# Fitting a minibinder to the flavoprotein WrbA

This site on the bacterial flavoprotein WrbA poses a problem of mixed chemistry. One target helix carries the acidic E136 and E137, then the small A140, T141 and A144, then Y148. Nearby loops add the hydrophobic V117, I150 and L151 and the basic K115. A binder has to cover the nonpolar surface while accommodating the charges beside it.

Target sequence: MKKLLIVYHTQGKRTGELAEAVLRGARSVEETDTTLKRAFDTTTEDLIAADGIIFGTPENFGYMSGALKDLFDRTFYLCENKVDAKPYALFVCAGNDGSGAVFNVERICTGLKLKKVCEPVVAVKLNTPEHVARCEEMGATLAAGLAYGIL

Starting binder: MTAEELVNLYVETLKQMARTPAGDKERHKEFRDRAKAVAEEIKKKGLPQKHYDALDFIVEFAKTAKPAVFVPLSELLQEAIFAWLARARQ

Co-folded model of the target and the binder:
Amino acid sequence: MKKLLIVYHTQGKRTGELAEAVLRGARSVEETDTTLKRAFDTTTEDLIAADGIIFGTPENFGYMSGALKDLFDRTFYLCENKVDAKPYALFVCAGNDGSGAVFNVERICTGLKLKKVCEPVVAVKLNTPEHVARCEEMGATLAAGLAYGIL
Amino acid sequence: MTAEELVNLYVETLKQMARTPAGDKERHKEFRDRAKAVAEEIKKKGLPQKHYDALDFIVEFAKTAKPAVFVPLSELLQEAIFAWLARARQ
Repeated sequence: MKKLLIVYHTQGKRTGELAEAVLRGARSVEETDTTLKRAFDTTTEDLIAADGIIFGTPENFGYMSGALKDLFDRTFYLCENKVDAKPYALFVCAGNDGSGAVFNVERICTGLKLKKVCEPVVAVKLNTPEHVARCEEMGATLAAGLAYGIL
Repeated sequence: MTAEELVNLYVETLKQMARTPAGDKERHKEFRDRAKAVAEEIKKKGLPQKHYDALDFIVEFAKTAKPAVFVPLSELLQEAIFAWLARARQ
């Protein structure tokens, strides 16, 4: 059974709300084992065991959250050459535009040789129903792609 | 028709379905039937069985999944098949 990991940080409600939407979408595909974890609770072993990964973060000060950066700092060199080509996607909650968080998360993911498989969802200022739907669609897409050998 | 041309046609057929109003169930079925027919032609091209299985899955999935899910899935499958074909030429 393929494993999809959703790993995120949230300080308020917004990023958590999008993480739950991703989880709902992913769990509509029963053939994929989807797990939701906070970044502080996530380990190298979680990343290596996952067949696909969805990252979620607020944009804080033009960058990803400290919690997501901490995950990468703790795990990067332990995961290096062990996670190559794993599909990933990203969702971001931003106050201004989210571009710094997107750029820096994707830069690290490129360094890990993870494969970007869809455009990030970036919710600026507030989560709209469209943002929630796109997160559900992201979760369903990755879960289905893993389950049926597409990814 | 080449494998690449057929895969392009398969994806375009699903995109045409996506552009059809959701209430027009007869047109949606027509597009799914066309995509299935194209998938059967692709299955004659010597690709790995997993790609054939994925082609069938997406047509079936499109009965209930949103276009915002099944179209990107078809594009991901297209990418995987093209990568395989490129390696097979080396």

The starting design, a 90-residue minibinder, met the site mainly through helices 3 and 4. Below, every substitution is in the binder, and every residue numbered above 100 is the target's. All structures and binding outcomes were computed, and none came from experiment.

## V69M

V69, on helix 4, lay against the target's E137, A140 and T141. This mutant was predicted to bind far more weakly than the starting design. No reliable pose emerged, suggesting that the shallow spot suited compact valine better than long, flexible methionine.

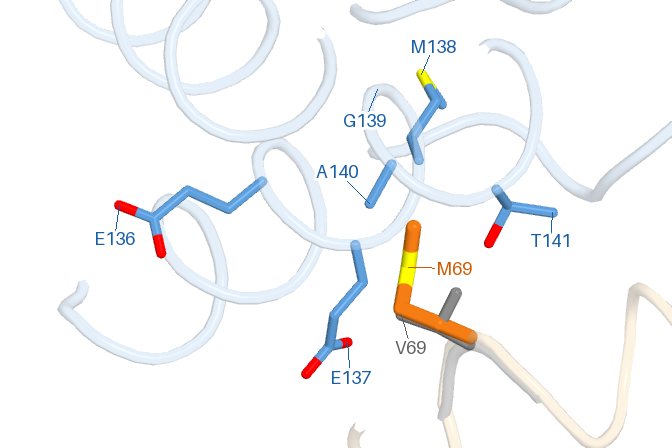
V69M laid onto the earlier pose near E137, A140 and T141, with the old side chain gray, the new one orange and target residues blue. Dashes in these pictures mark polar contacts in a single prediction; some don't hold up in repeat predictions, and the text doesn't count them.

## F57M/F61L/K66W

On helix 3, F57 touched A144 and Y148, and F61 touched A144, while loop residue K66 grazed E137. In the prediction, the mutant bound much worse and had no dependable placement. Losing both flat rings may have uncovered the target helix, though the bulky tryptophan could also have been responsible.

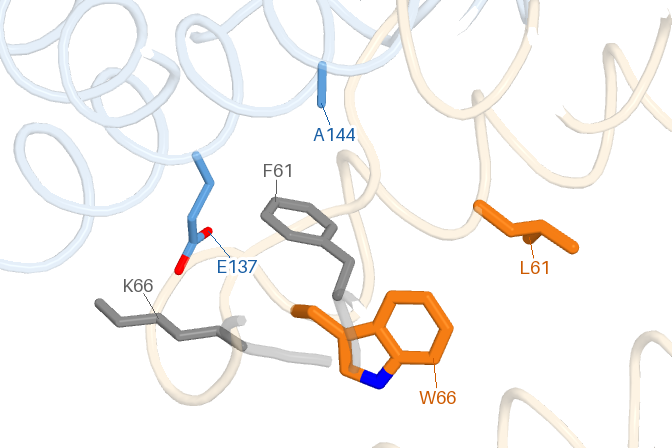
K66W and F61L laid onto the earlier pose, with target E137 and A144.

## F61H/V69L/L76Q

F61 covered A144, V69 met E137, A140 and T141, and L76 on helix 4 rested on V117 and L151. The modelled complex appeared far less stable, and its geometry was uncertain. Leucine may have crowded position 69, or glutamine may have been too polar for its hydrophobic neighbours.

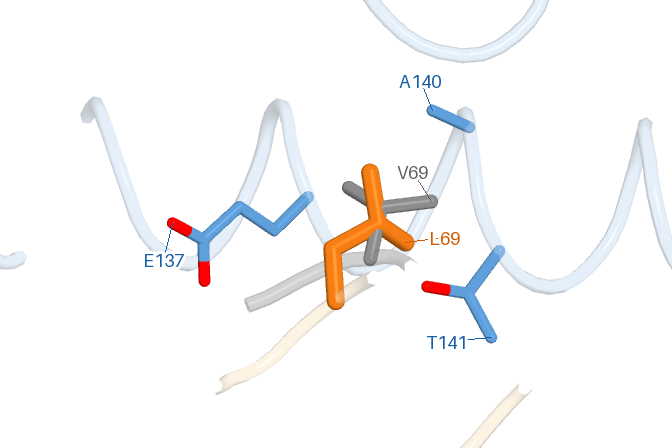
V69L beside target E137, A140 and T141.

## A54L/L76I/E79Q

A54 on helix 3 contacted I150, L76 contacted V117 and L151, and E79 on helix 4 formed a salt bridge with K115. Predicted binding fell steeply, leaving no trustworthy pose. The substitutions added bulk, moved a branch point and removed a charge, and their effects could not be separated.

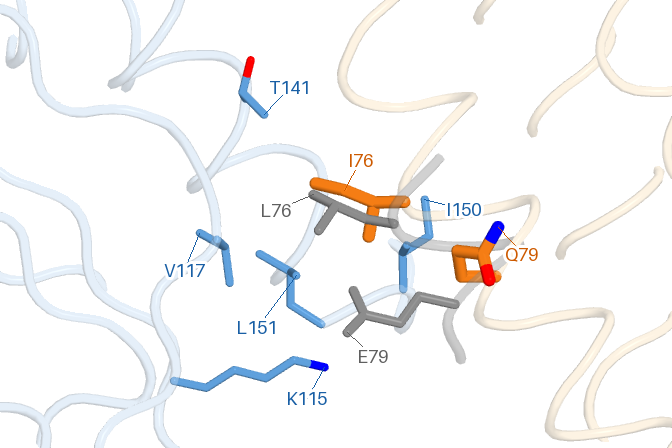
L76I and E79Q near target K115, V117 and L151.

## V69N/L73F/A80N

Along helix 4, V69 sat on E137, A140 and T141, L73 lay on A144 and I150, and A80 brushed I150. This mutant was expected to bind much worse and could not be placed reliably. Polar amides on largely nonpolar surface, or an oversized ring at 73, could each have spoiled the fit.

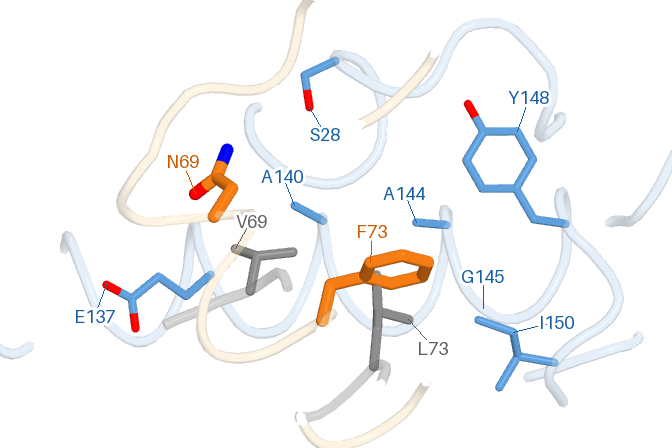
L73F and V69N near target E137, A140, A144 and I150.

## A68S

A68, on helix 4, leaned against E137. With serine there, the computed complex appeared less stable. S68 kept the contact and added a hydrogen bond to E137, which may not have repaid the cost of stripping water from both groups. Serine also favours helices less than alanine does.

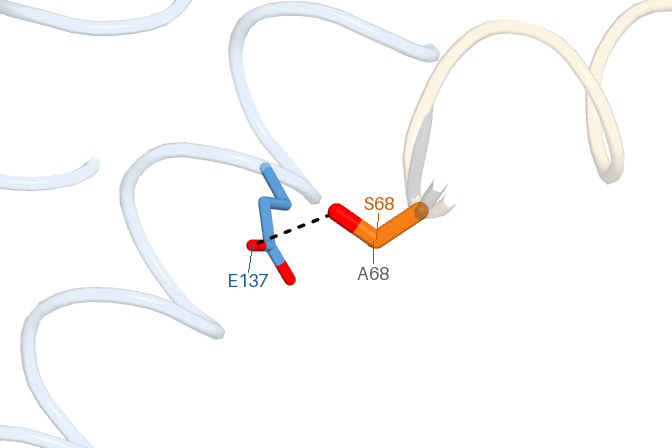
A68S beside target E137.

## K50F/I58T/K66R

On helix 3, K50 skimmed G149 and I58 pressed on I150, while K66 grazed E137. The prediction was for much weaker binding. F50 only brushed Y148, T58 had no steady contact, and the binder's A54 lost I150. R66 gained a salt bridge and a backbone hydrogen bond with E137 but lay close to the positively charged R134. Lost packing on I150, perhaps with that repulsion, probably outweighed the gains.

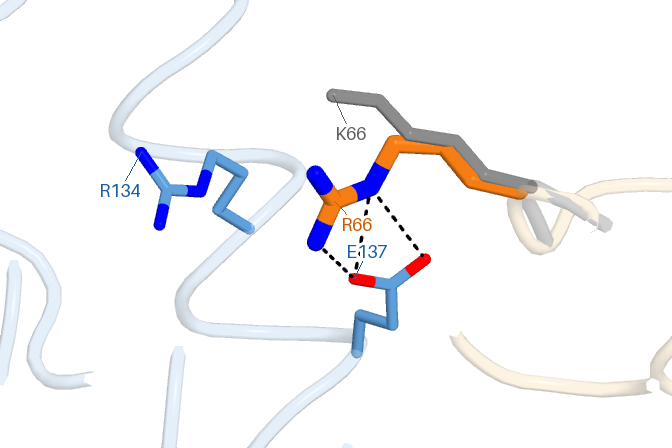
K66R near target R134 and E137, with the old binder laid onto the new pose.

## K50R/F61K/L77D

K50 lightly touched G149, F61 covered A144, and L77 on helix 4 contacted I150. The modelled mutant bound far worse, with no credible pose. Putting charges at two nonpolar contacts was the likely cause, since burying an unpaired charge is costly.

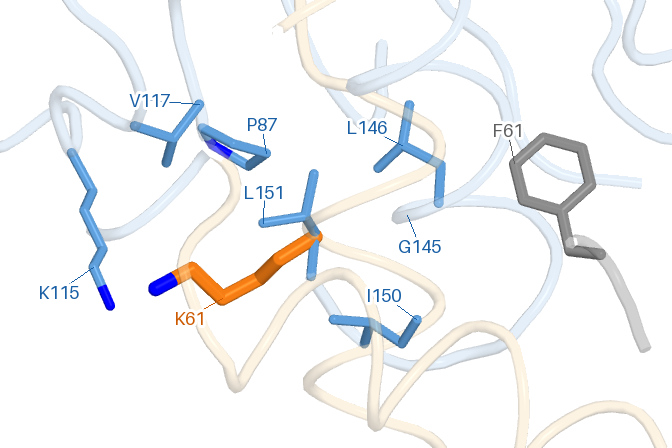
F61K laid onto the earlier pose, with target residues including V117, G145, I150 and L151.

## A37E/F61Y

A37, on helix 2, had no steady target contact, and F61 lay on A144. The predicted complex appeared more stable, and this mutant became the running best. Y61 still covered A144, E37 stayed clear of the target, and the binder's K66 gained a salt bridge with E137. Tyrosine preserved the ring packing, but neither substitution was tested alone, and the origin of the new bridge was unclear.

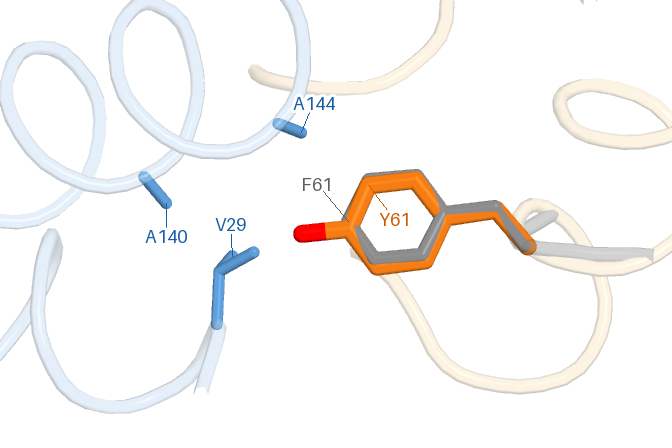
F61Y with target V29, A140 and A144.

## L76F/E79D/A80V

L76 rested on V117 and L151, E79 paired with K115, and A80 brushed I150. Binding was predicted to be far weaker than for the running best, and the pose was unresolved. Larger side chains at 76 and 80 may have crowded the target's loops, and the shorter aspartate may have fallen short of K115.

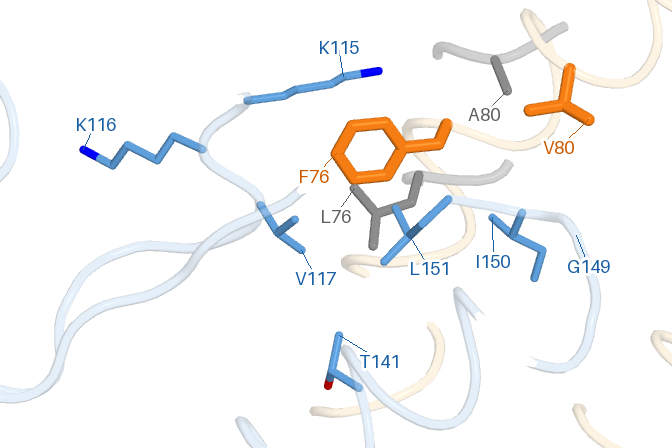
L76F and A80V near target V117, I150 and L151.

## F57H/Y61H

F57 touched A144 and Y148, and Y61 touched A144. The mutant was expected to bind about as well as the running best, which was retained. Both histidines left A144 and lay against Y148, with H61 hydrogen-bonding to it. The K66 bridge to E137 and the V69 contact with T141 disappeared, so gains and losses may have cancelled.

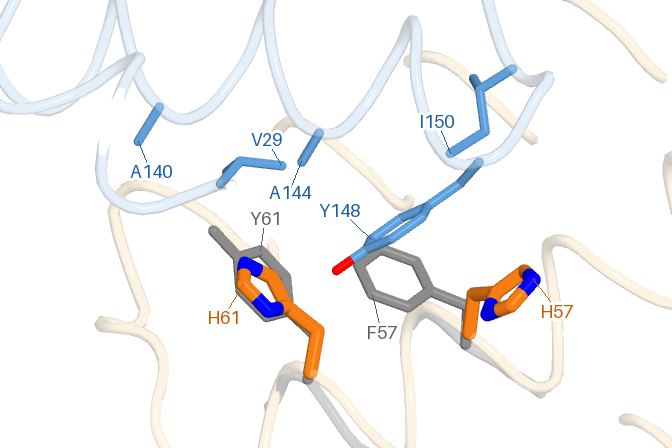
Y61H and F57H near target A144 and Y148.

## P72F/L73Y/E79P

P72, on helix 4, skimmed T141, L73 contacted T141, A144 and I150, and E79 paired with K115. The computed complex appeared much less stable and had no well-defined arrangement. Two large rings may have overfilled the interface, while proline removed the charge at 79 and could have distorted the helix.

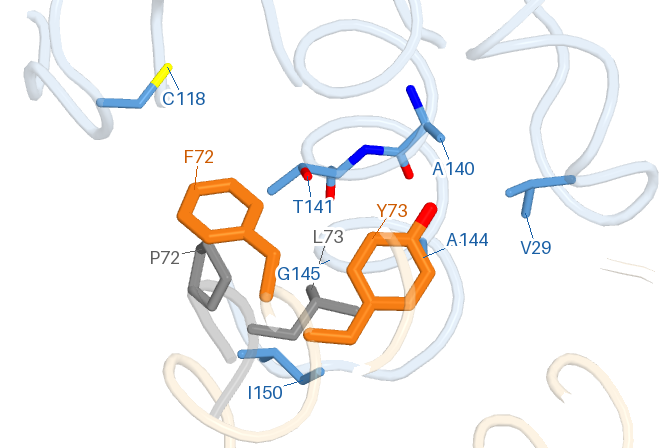
L73Y and P72F near target C118, T141, A144 and I150.

## A80D

A80 made only glancing contact with I150. Aspartate there gave far weaker predicted binding and no reliable pose. A carboxylate beside isoleucine was probably unfavourable, although added size may also have mattered, since the mutants with asparagine or valine here fared similarly.

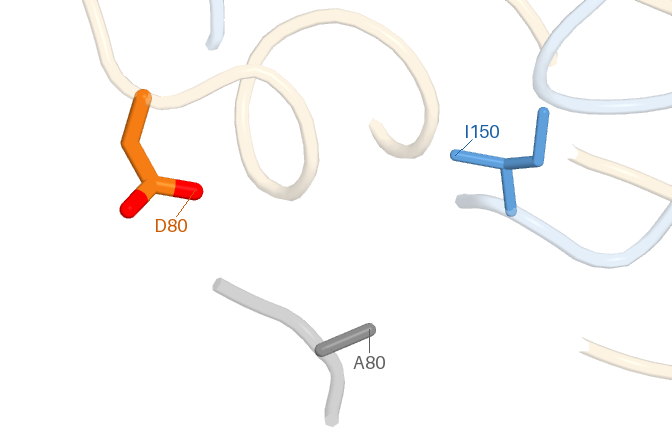
A80D laid onto the earlier pose beside target I150.

## P72Q

P72 only grazed T141. With glutamine in place, the binder was predicted to bind better, and this became the running best. Q72 lightly touched C118, E137 and T141, K66 switched its salt bridge from E137 to E136, and V69 lost T141. These contacts hardly explained the gain, which may have come from freeing helix 4 of a proline.

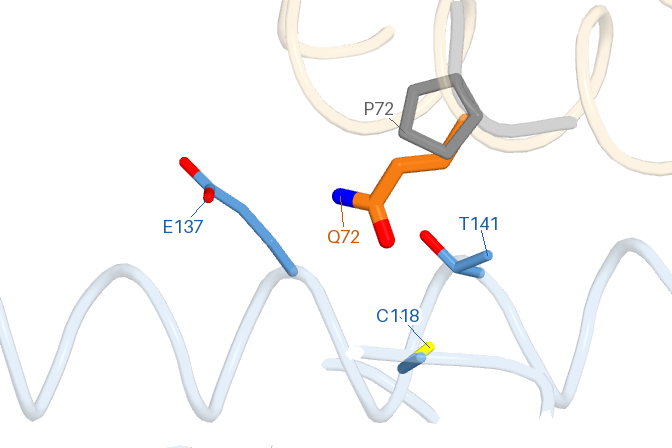
P72Q near target C118, E137 and T141.

## F57M/V69H/E79L

F57 lay on A144 and Y148, V69 on E137 and A140, and E79 paired with K115. The modelled complex appeared far less stable. M57 kept only Y148, H69 spread onto E136, and L79 had no steady contact. Elsewhere, Y61 reached Y148 and Q72 hydrogen-bonded to T141, but K66 and A68 lost packing on E137, and L73 lost T141. The missing salt bridge and crowding at 69 were both plausible causes.

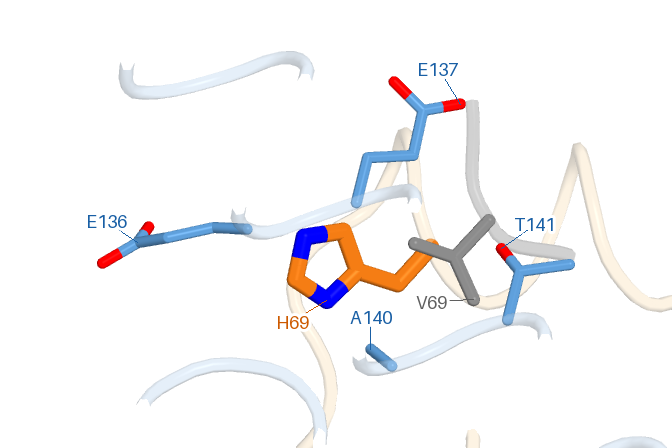
V69H among target E136, E137, A140 and T141.

## F57H/K66R/Q72H

F57 touched A144 and Y148, K66 bridged to E136 and lay against E137, and Q72 grazed C118, E137 and T141. This mutant was predicted to bind more strongly and became the running best. R66 formed salt bridges with both glutamates and hydrogen-bonded to the A133 backbone. H72 settled on C118 and T141 and hydrogen-bonded to the V117 backbone. H57 kept only Y148, which Y61 now also touched. Arginine's broad charged group probably suited the acidic pair, this time without R134 close by, but no substitution could be credited alone.

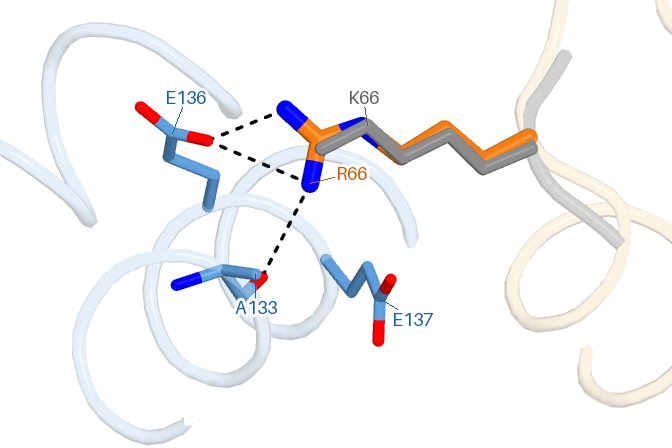
K66R with target A133, E136 and E137.

## What this target wants from a binder

The best design overall carried A37E/F57H/F61Y/K66R/P72H. It had a confidently modelled interface and was predicted to bind far better than the start.

Final binder: MTAEELVNLYVETLKQMARTPAGDKERHKEFRDRAKEVAEEIKKKGLPQKHYDALDHIVEYAKTARPAVFVHLSELLQEAIFAWLARARQ

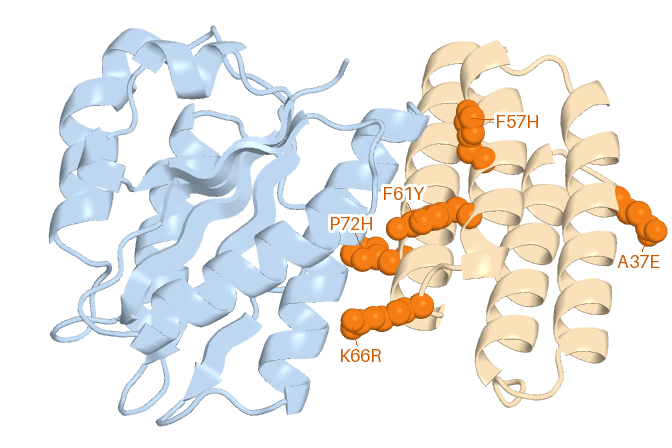
The final complex, with the target pale blue, the binder pale orange and side chains that differ from the start as orange spheres.

The predictions favoured a close-fitting nonpolar centre: binder A54, I58, L73 and L77 around the target's I150, L76 on L151, and compact V69 against E137 and A140. Rings at binder positions 57 and 61 suited the surface around A144 and Y148, and polar rings were tolerated.

At the edges, the favoured design had arginine at 66 facing E136 and E137, glutamate at 79 facing K115, and histidine at 72, where glutamine had also improved on proline.

The predictions argued against lengthening V69, replacing A68 with serine or placing a charge at 80. Added bulk or polarity in the nonpolar centre and replacement of E79 also looked unfavourable, although that evidence came from mutants with several substitutions.